A protein surface that mixes exposed aromatic and aliphatic side chains with charged and polar ones poses a double problem: a binder must cover the greasy parts closely without stranding polar groups away from water. The target here is a helix-turn-helix domain-containing protein from Bartonella, possibly a single domain of it, and the binder is a nanobody. All structures and changes in binding come from computation, not experiment.

Target sequence: MIFDDGDRYVTTRECAQLFSVSTTTIRNWVLQGLFPEPYKLGRAVRWRKKEILAFTPKKNKEQIGVN

Starting nanobody: QVQLVESGGGSVQAGGSLRLSCVASGDTSNIRIYGWFRQAPGKEREGVAALSTRLGLTYYADSVKGRFTVSLDNAKNTVYLQMNSLKPEDTALYYCAAVRVKPDSSGNPVPEVYWGQGTQVTVSA

Predicted complex (target, then binder):
């Protein structure tokens, strides 16, 4: 379920679908500080759905740069 | 460029309802997420609700689930926050936000966040 039904984790592919961009773009956004940092589970990367939908650039990478 | 203008705030007794509106203008076709945030005096700004424009997905903070509903009228470029069963704890300045995704000068998609000026909601006991 894609609504607030617990601690669902989403993949890079799911994030890409949400924003209508490529998975490469999602990865680049993370590296640039423009997207929330994922949780790493071994080699897998995951985000909590709620953090993506309430998206705010991370404070520690405060090149927010949005105008 | 995106401009967001909120309206619908005001004073209401506990248990009452208000409906906030946020009209988006400018380059609205690339907006991927609308969000509602609020900031009460002495507190950090917090996310209240969000909506994905492409998938229709919604998110709500636990404190408002079952009481608040976010919706979008694409034809009017207007996002709404219906607030029912209001409590004094809901008193805050409410902001609309939008995440737009557009290519930069190198052609790479870049997200930009736009904020409205806010509309005050005051809930009396």
């Amino acid at each position: 379920m894609i609504f607030d039904d617990g601690d669902r984790y989403v993949t890079t592919r799911e994030c890409a679908q949400l924003f209508s961009v490529s998975t490469t773009t999602i990865r680049n956004w993370v590296l640039q500080g423009l997207f929330p940092e994922p949780y790493k589970l071994g080699r897998a990367v995951r985000w909590r759905k709620k953090e993506i939908l309430a998206f705010t650039p991370k404070k520690n990478k405060e090149q927010i740069g949005v105008n | 460029q995106v401009q967001l203008v909120e309206s619908g705030g005001g004073s209401v007794q506990a248990g009452g309802s208000l409906r906030l509106s946020c009209v988006a203008s400018g380059d609205t076709s690339n907006i991927r997420i609308y969000g509602w945030f609020r900031q009460a005096p002495g507190k950090e700004r917090e996310g209240v609700a969000a909506l994905s424009t492409r998938l229709g997905l919604t998110y709500y903070a636990d404190s408002v689930k079952g009481r608040f509903t976010v919706s979008l009228d694409n034809a009017k470029n207007t996002v709404y926050l219906q607030m029912n069963s209001l409590k004094p704890e809901d008193t805050a300045l409410y902001y609309c936000a939008a995440v737009r995704v557009k290519p930069d000068s190198s052609g790479n998609p870049v997200p930009e966040v736009y904020w409205g000026q806010g509309t005050q909601v005051t809930v009396s006991a």

Numbering is sequential along each chain and follows no antibody scheme. Initially, Arg32 and Ile33 of the nanobody's CDR1 loop meet target Phe19, with Arg32 hydrogen bonding to its backbone. CDR2 covers a patch that includes target Leu18, Lys50 and Leu53, while CDR3 reaches target Phe19, Thr25, Trp29 and Leu34. Each step mutates the template, meaning the best nanobody so far, and is judged against it.

Step 1 is L57M+V99I. Binder Leu57 grazes target Ile2, Phe3 and Leu18, and Val99 rests on target Phe19. Predicted binding is essentially unchanged, and the template stays. The nanobody shifts, with Ile99 still on target Phe19 and Met57 lacking a steady partner, so neither mutation appears to add useful contact.

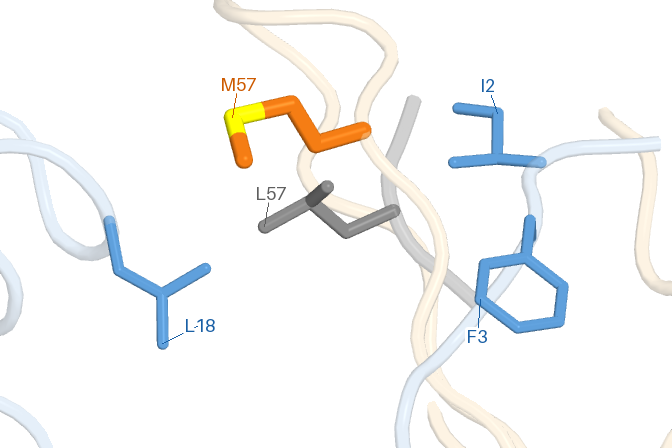
L57M near target Ile2, Phe3 and Leu18, with the old side chain gray, the new one orange and target residues blue. In every panel, a dashed line is a polar contact in that particular model; some don't hold up in repeat predictions, and the text doesn't count them.

Step 2, L55S+P109E, alters a leucine lying against target Gln17 and Leu18 and a proline that touches target Thr25 and hydrogen bonds to Trp29. Predicted affinity holds about level, and neither mutation is kept. Ser55 loses the leucine's contacts, but in a shifted pose binder Ser52 and Tyr59 engage target Leu18, perhaps compensating. Glu109 retains the hydrogen bond, which uses its backbone.

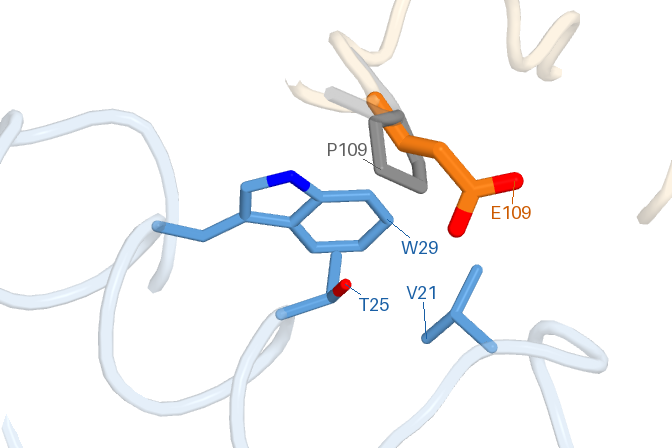
P109E beside target Val21, Thr25 and Trp29.

Step 3, L57F+P109E, repeats that proline mutation by target Thr25 and Trp29 and enlarges the leucine skimming Ile2, Phe3 and Leu18. Predicted binding is about the same, so the template stands. The variant cannot be placed reliably, leaving its contacts unknown.

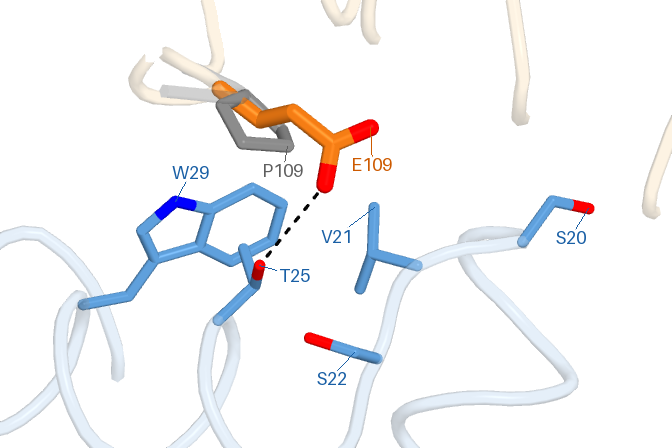
P109E with target Ser20, Val21, Ser22, Thr25 and Trp29.

Step 4 is L55W+Y59R+V113M. Binder Leu55 contacts target Gln17 and Leu18, Tyr59 lies across target Lys50, Leu53 and Ala54, and Val113 brushes target Phe55. Predicted affinity decreases, and the set is dropped. No dependable pose emerges, though an arginine near target Lys50 could be repelled, and tryptophan may be too bulky at position 55.

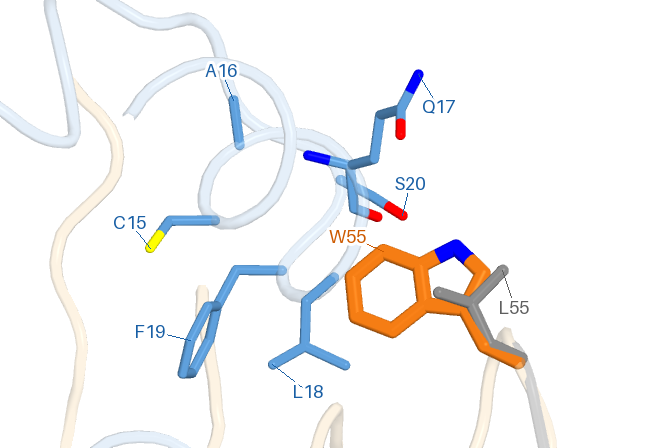
L55W laid onto the template's pose, near target Gln17, Leu18 and Phe19.

In step 5, R54K+L57M+E112S, binder Arg54 starts in marginal contact with target Ser20, as does Leu57 with target Ile2, Phe3 and Leu18. Glu112 has no steady partner. Predicted binding is improved, and this becomes the template. Met57 now settles against target Leu18 and Lys49, the backbone of binder Thr58 hydrogen bonds to that lysine, and binder Val113 meets target Thr56. Lys54 stays peripheral and Ser112 unengaged. Flexible methionine plausibly fits this patch, but step 1 suggests that its value depends on context.

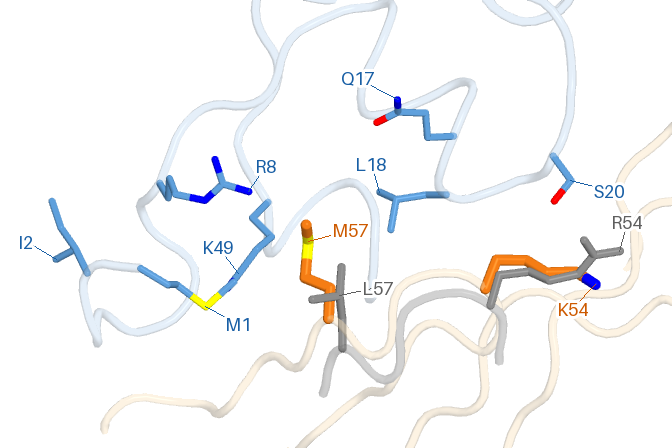
L57M and R54K with target residues including Gln17, Leu18, Ser20 and Lys49.

Step 6, N30R+R100H, changes a CDR1 residue and a CDR3 residue that make no lasting contact with the target. The pair is predicted to stabilize the complex and is carried forward. Neither new side chain engages the target, so contacts do not explain the gain.

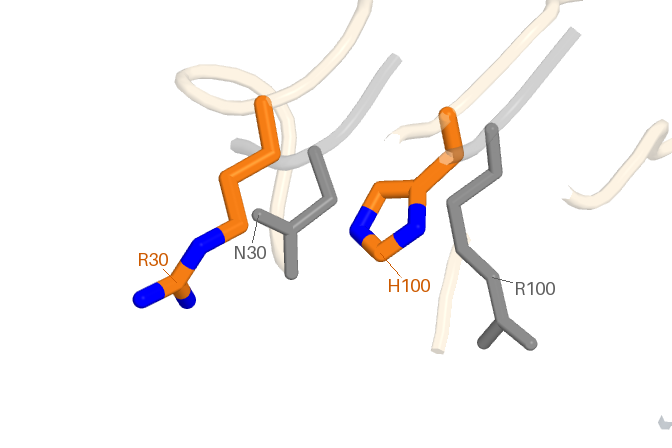
N30R and R100H, with no target residue close enough to draw.

Step 7 is K54L+L55S+V113P. Binder Lys54 skims target Gln17, Leu18 and Ser20, Leu55 rests on the first two, and Val113 has no steady contact in this template. Predicted binding is about unchanged, and the template is retained. As the pose shifts, Leu54 reaches target Ser20, Ser55 only grazes target Leu18, and Pro113 meets target Pro57. Binder Val99 trades target Phe19 for Pro57, so gains and losses may cancel.

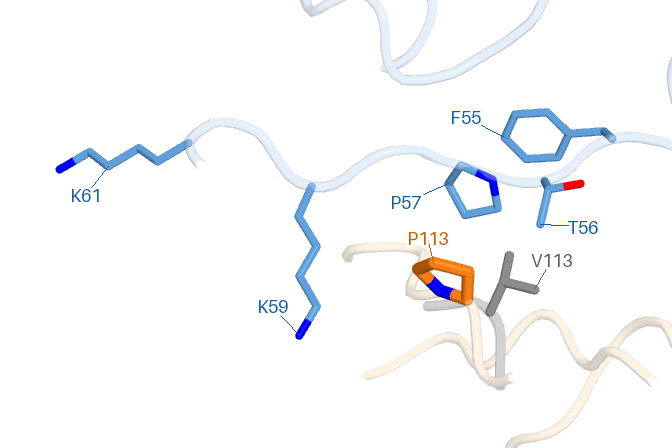
V113P near target Phe55, Thr56 and Pro57.

Step 8, Y59G+P111G, replaces the tyrosine on target Lys50 and Leu53 and the proline on target Trp29 and Leu34. Predicted affinity decreases sharply, and the variant is discarded. Its pose is uncertain, but glycine removes packing surface and loosens the backbone, which could be costly in either loop.

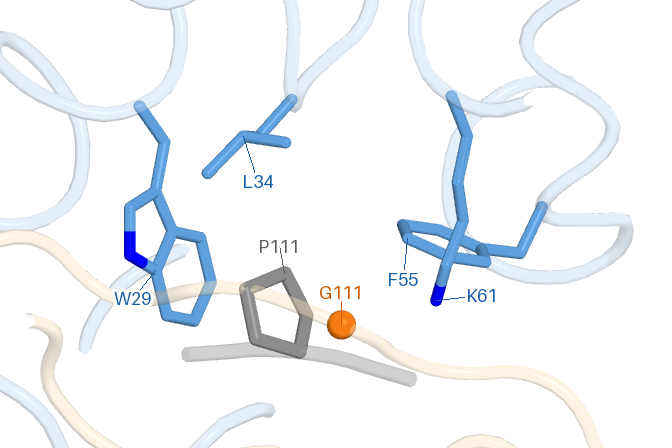
P111G laid onto the template's pose, near target Trp29, Leu34 and Phe55.

Step 9 is L55K+N108R+V113D. Of the original residues, only Leu55 steadily touches the target, at Gln17 and Leu18. Predicted binding is greatly reduced, and nothing is kept. Without a trustworthy pose the cause is open, although charges beside nonpolar target residues such as Leu18 and Pro57 could be costly to strip of water.

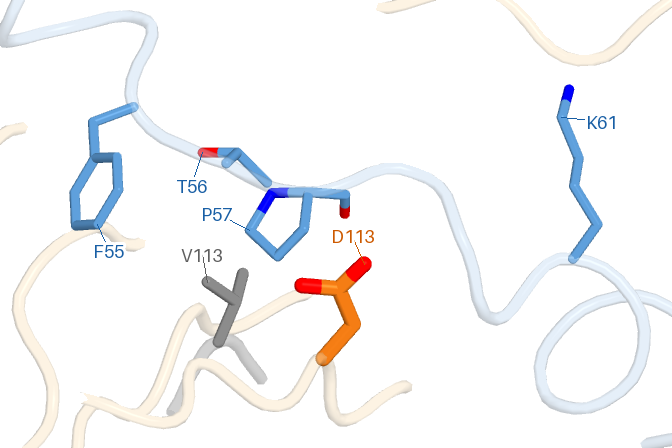
V113D with target Phe55, Thr56, Pro57 and Lys61.

Step 10, K54E+P111F, reverses a charge at the edge of target Gln17, Leu18 and Ser20 and replaces the proline against target Trp29 and Leu34. The combination is predicted to destabilize the complex strongly and is rejected. No reliable structure results. Phenylalanine may not fit where the compact proline does, but the charge reversal could also contribute.

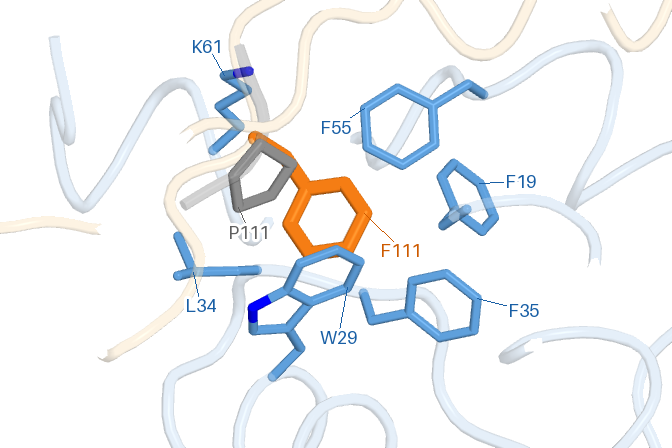
P111F laid onto the template's pose, among target Phe19, Trp29, Leu34 and Phe55.

Step 11 is V101Y+P109E. Binder Val101 touches target Phe19 and Trp29, while Pro109 contacts target Val21 and Thr25 and hydrogen bonds to Trp29. A large decrease in predicted affinity leaves the template in place. The pose is unresolved, but P109E was tolerated in steps 2 and 3, making the bulky tyrosine the likelier cause.

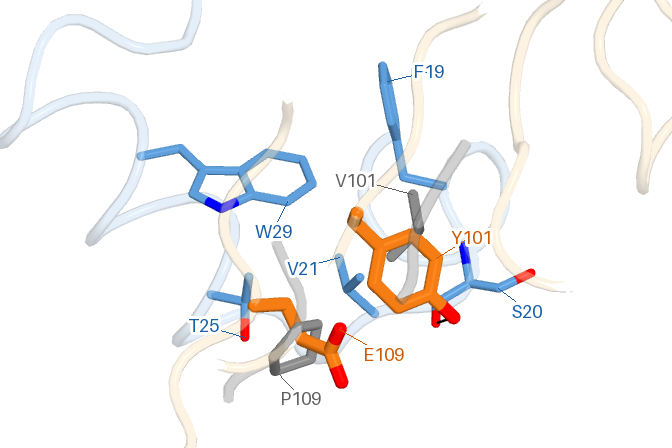
V101Y and P109E beside target Phe19, Val21, Thr25 and Trp29.

In step 12, T58D+V99I, the threonine's backbone hydrogen bonds to target Lys49 and the valine sits on target Phe19. Predicted affinity increases, giving a new template. Asp58 preserves the backbone bond despite lying near the like charge of target Asp4. Ile99 spans target Phe19 and Phe55, and binder Met57 gains target Val10. The wider nonpolar contact may help, although V99I brought no evident gain in the setting of step 1.

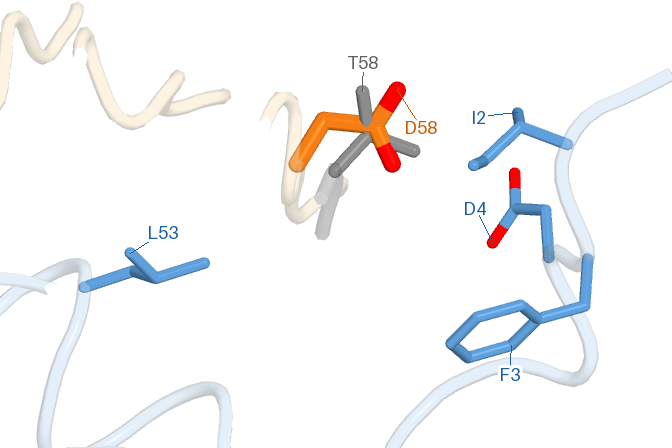
T58D near target Ile2, Phe3, Asp4 and Leu53.

Step 13, K54H+V101F, changes the lysine loosely adjoining target Gln17, Leu18 and Ser20 and the valine on target Phe19 and Trp29. Predicted binding is reduced by a wide margin, and the pair is dropped. His54 hydrogen bonds to the backbone of target Gln17, and Phe101 adds target Val21. However, binder Arg32 loses its bond to target Phe19, and Met57 leaves target Val10 and Leu18. Taken with step 11, this suggests that a large ring at position 101 disturbs the surrounding interface, even while making new contacts.

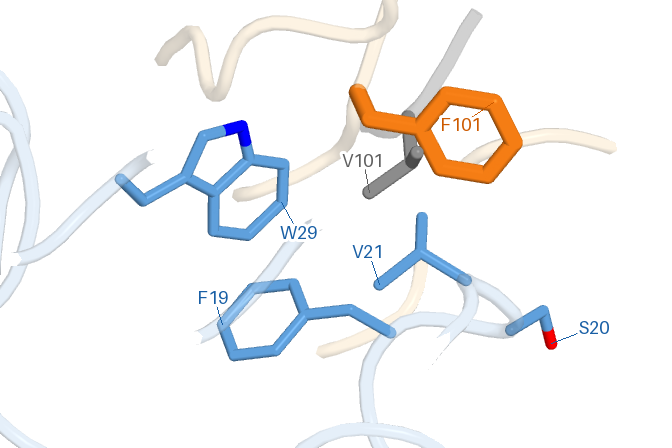
V101F with target Phe19, Ser20, Val21 and Trp29.

Step 14 is Y59S+P111W. The tyrosine covers target Lys50 and Leu53, and the proline now touches target Trp29, Leu34 and Pro57. Predicted affinity decreases steeply, so the template stays. The binding geometry is unclear; serine may be too small for one site, or tryptophan too large for the other.

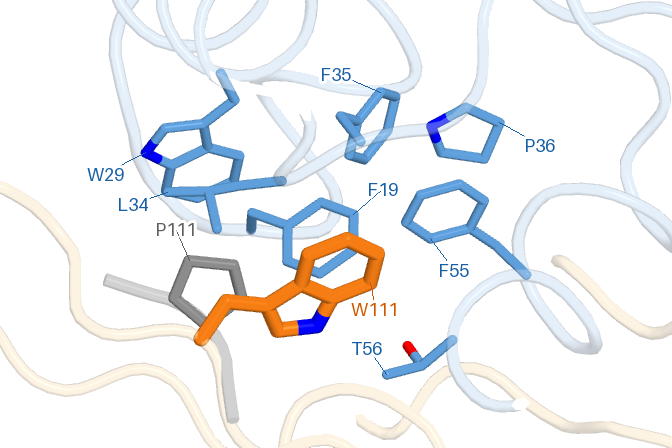
P111W among target residues including Trp29, Leu34, Phe35 and Phe55.

Step 15, R32Y+P111M, mutates that same proline along with the arginine that lies against target Phe19 and Ser20 and bonds to the Phe19 backbone. These mutations are predicted to destabilize the complex severely and are not adopted. No pose is secure. Losing either the arginine's hydrogen bond or the proline's rigid fit could account for the result.

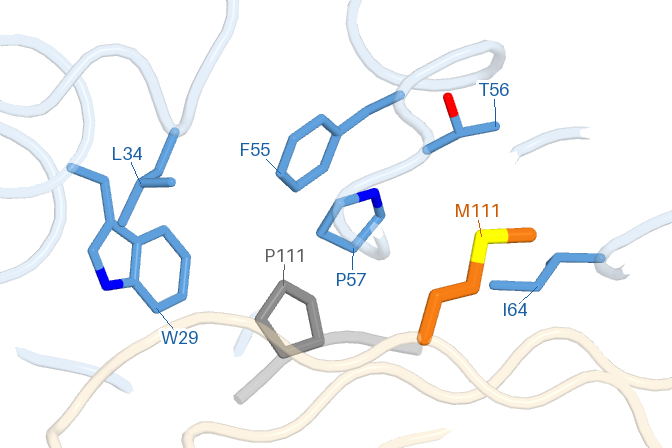
P111M near target Trp29, Leu34, Phe55 and Pro57.

In step 16, K102G+V113S, the lysine has no steady partner and the valine contacts target Thr56 and Pro57. Predicted binding is improved, and both mutations enter the template. Ser113 keeps target Pro57, Gly102 stays unengaged, and binder Ile99 loses target Phe19. These contacts offer no clear explanation, though glycine might let CDR3 relax.

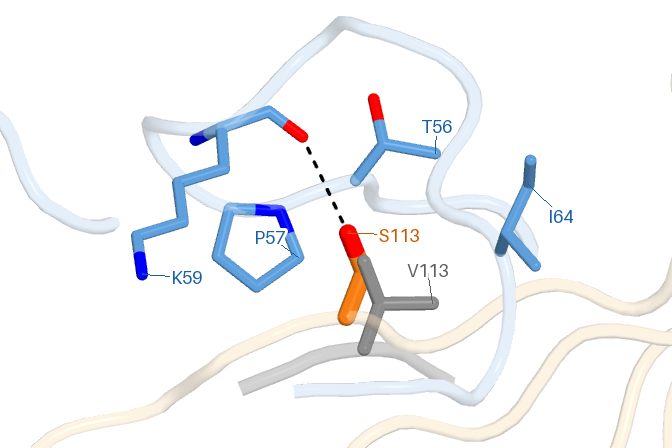
V113S with target Thr56, Pro57, Lys59 and Ile64.

Step 17 is G56P+V110M. The glycine only brushes target Phe3, and the valine target Trp29. Predicted affinity increases, and the variant takes over as template. Met110 reaches target Leu34, and the backbone of binder Ser113 hydrogen bonds to that of target Lys58. Pro56 has no lasting contact but might stiffen CDR2, so either mutation could be responsible.

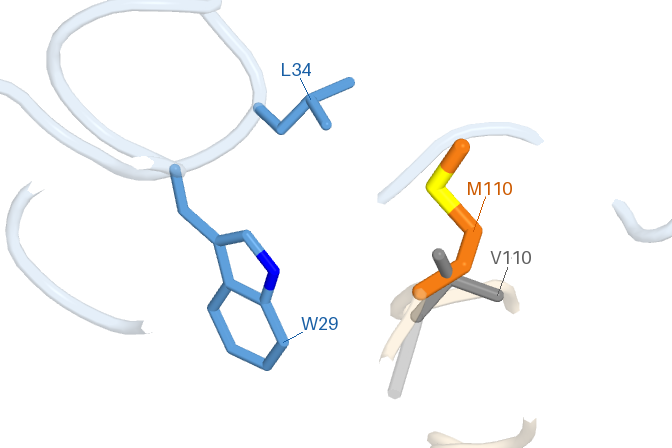
V110M beside target Trp29 and Leu34.

Step 18, M57L+M110V, restores the starting residues where one methionine contacts target Leu18 and Lys49 and the other target Leu34. Predicted binding is reduced, so both methionines remain. Leu57 and Val110 make only glancing contacts, suggesting that longer, unbranched side chains reach these surfaces better in this template.

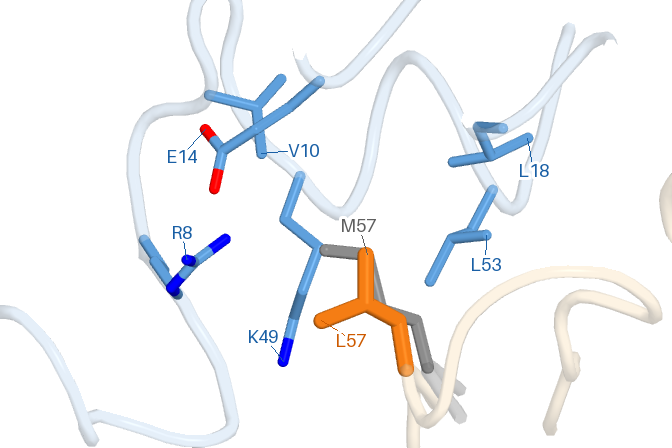
M57L with target Arg8, Val10, Leu18, Lys49 and Leu53.

Step 19 is D58E+Y59L. The aspartate's backbone bonds to target Lys49, and the tyrosine lies on target Lys50 and Leu53. Predicted affinity decreases, and the pair is set aside. Leu59 keeps the tyrosine's partners, but Glu58 lacks the backbone bond, and the bond between binder Ser113 and target Lys58 also disappears. Those losses may explain the decrease.

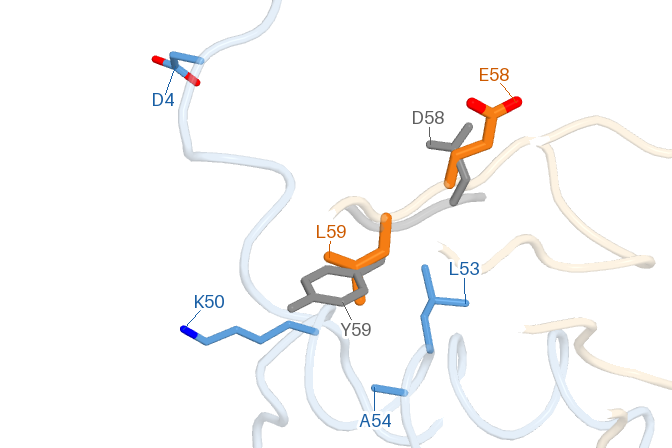
D58E and Y59L near target Asp4, Lys50, Leu53 and Ala54.

The best design is the template from step 17, whose predicted binding is greatly improved over the start. It carries N30R+R54K+G56P+L57M+T58D+V99I+R100H+K102G+V110M+E112S+V113S.

Final nanobody: QVQLVESGGGSVQAGGSLRLSCVASGDTSRIRIYGWFRQAPGKEREGVAALSTKLPMDYYADSVKGRFTVSLDNAKNTVYLQMNSLKPEDTALYYCAAIHVGPDSSGNPMPSSYWGQGTQVTVSA

Its interface is modelled with confidence and extends along the target's C-terminal stretch. Binder Ser112, Ser113 and Tyr114 hydrogen bond to target Asn60, Ser113 also bonds to the target backbone at Pro57 and Lys58, and the backbone of framework Trp115 bonds to target Gln63.

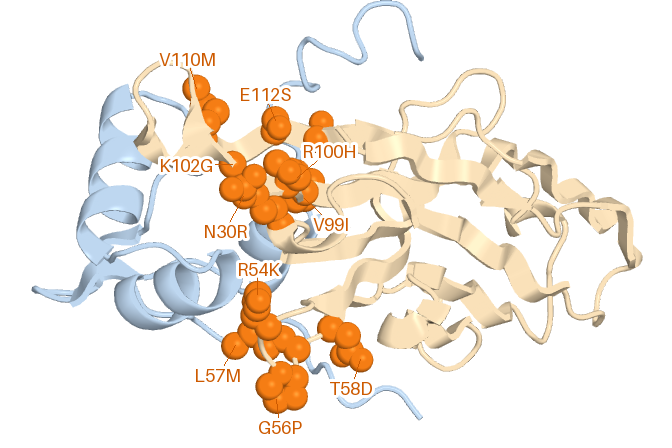
The final complex, with the target pale blue, the binder pale orange and side chains that differ from the start as orange spheres.

For this target, the predictions favor compact nonpolar residues, binder Val101 and Pro111, against the patch around target Phe19 and Trp29, with binder Arg32 bonding to the Phe19 backbone. They favor flexible methionines at binder positions 57 and 110 to reach target Leu18 and Leu34, tyrosine at 59 over target Lys50 and Leu53, and a backbone hydrogen bond from position 58 to target Lys49. Small polar residues at binder 112 and 113 suit the target's C-terminal stretch, while serine at 55 and glutamate at 109 can be tolerated.

Because every step combines mutations, these assignments remain inferences. With that caution, the predictions favor avoiding aromatic rings at binder position 101, replacements of Arg32, Tyr59 or Pro111, the combined addition of charges at 55, 108 and 113, and new contacts gained at the expense of established hydrogen bonds.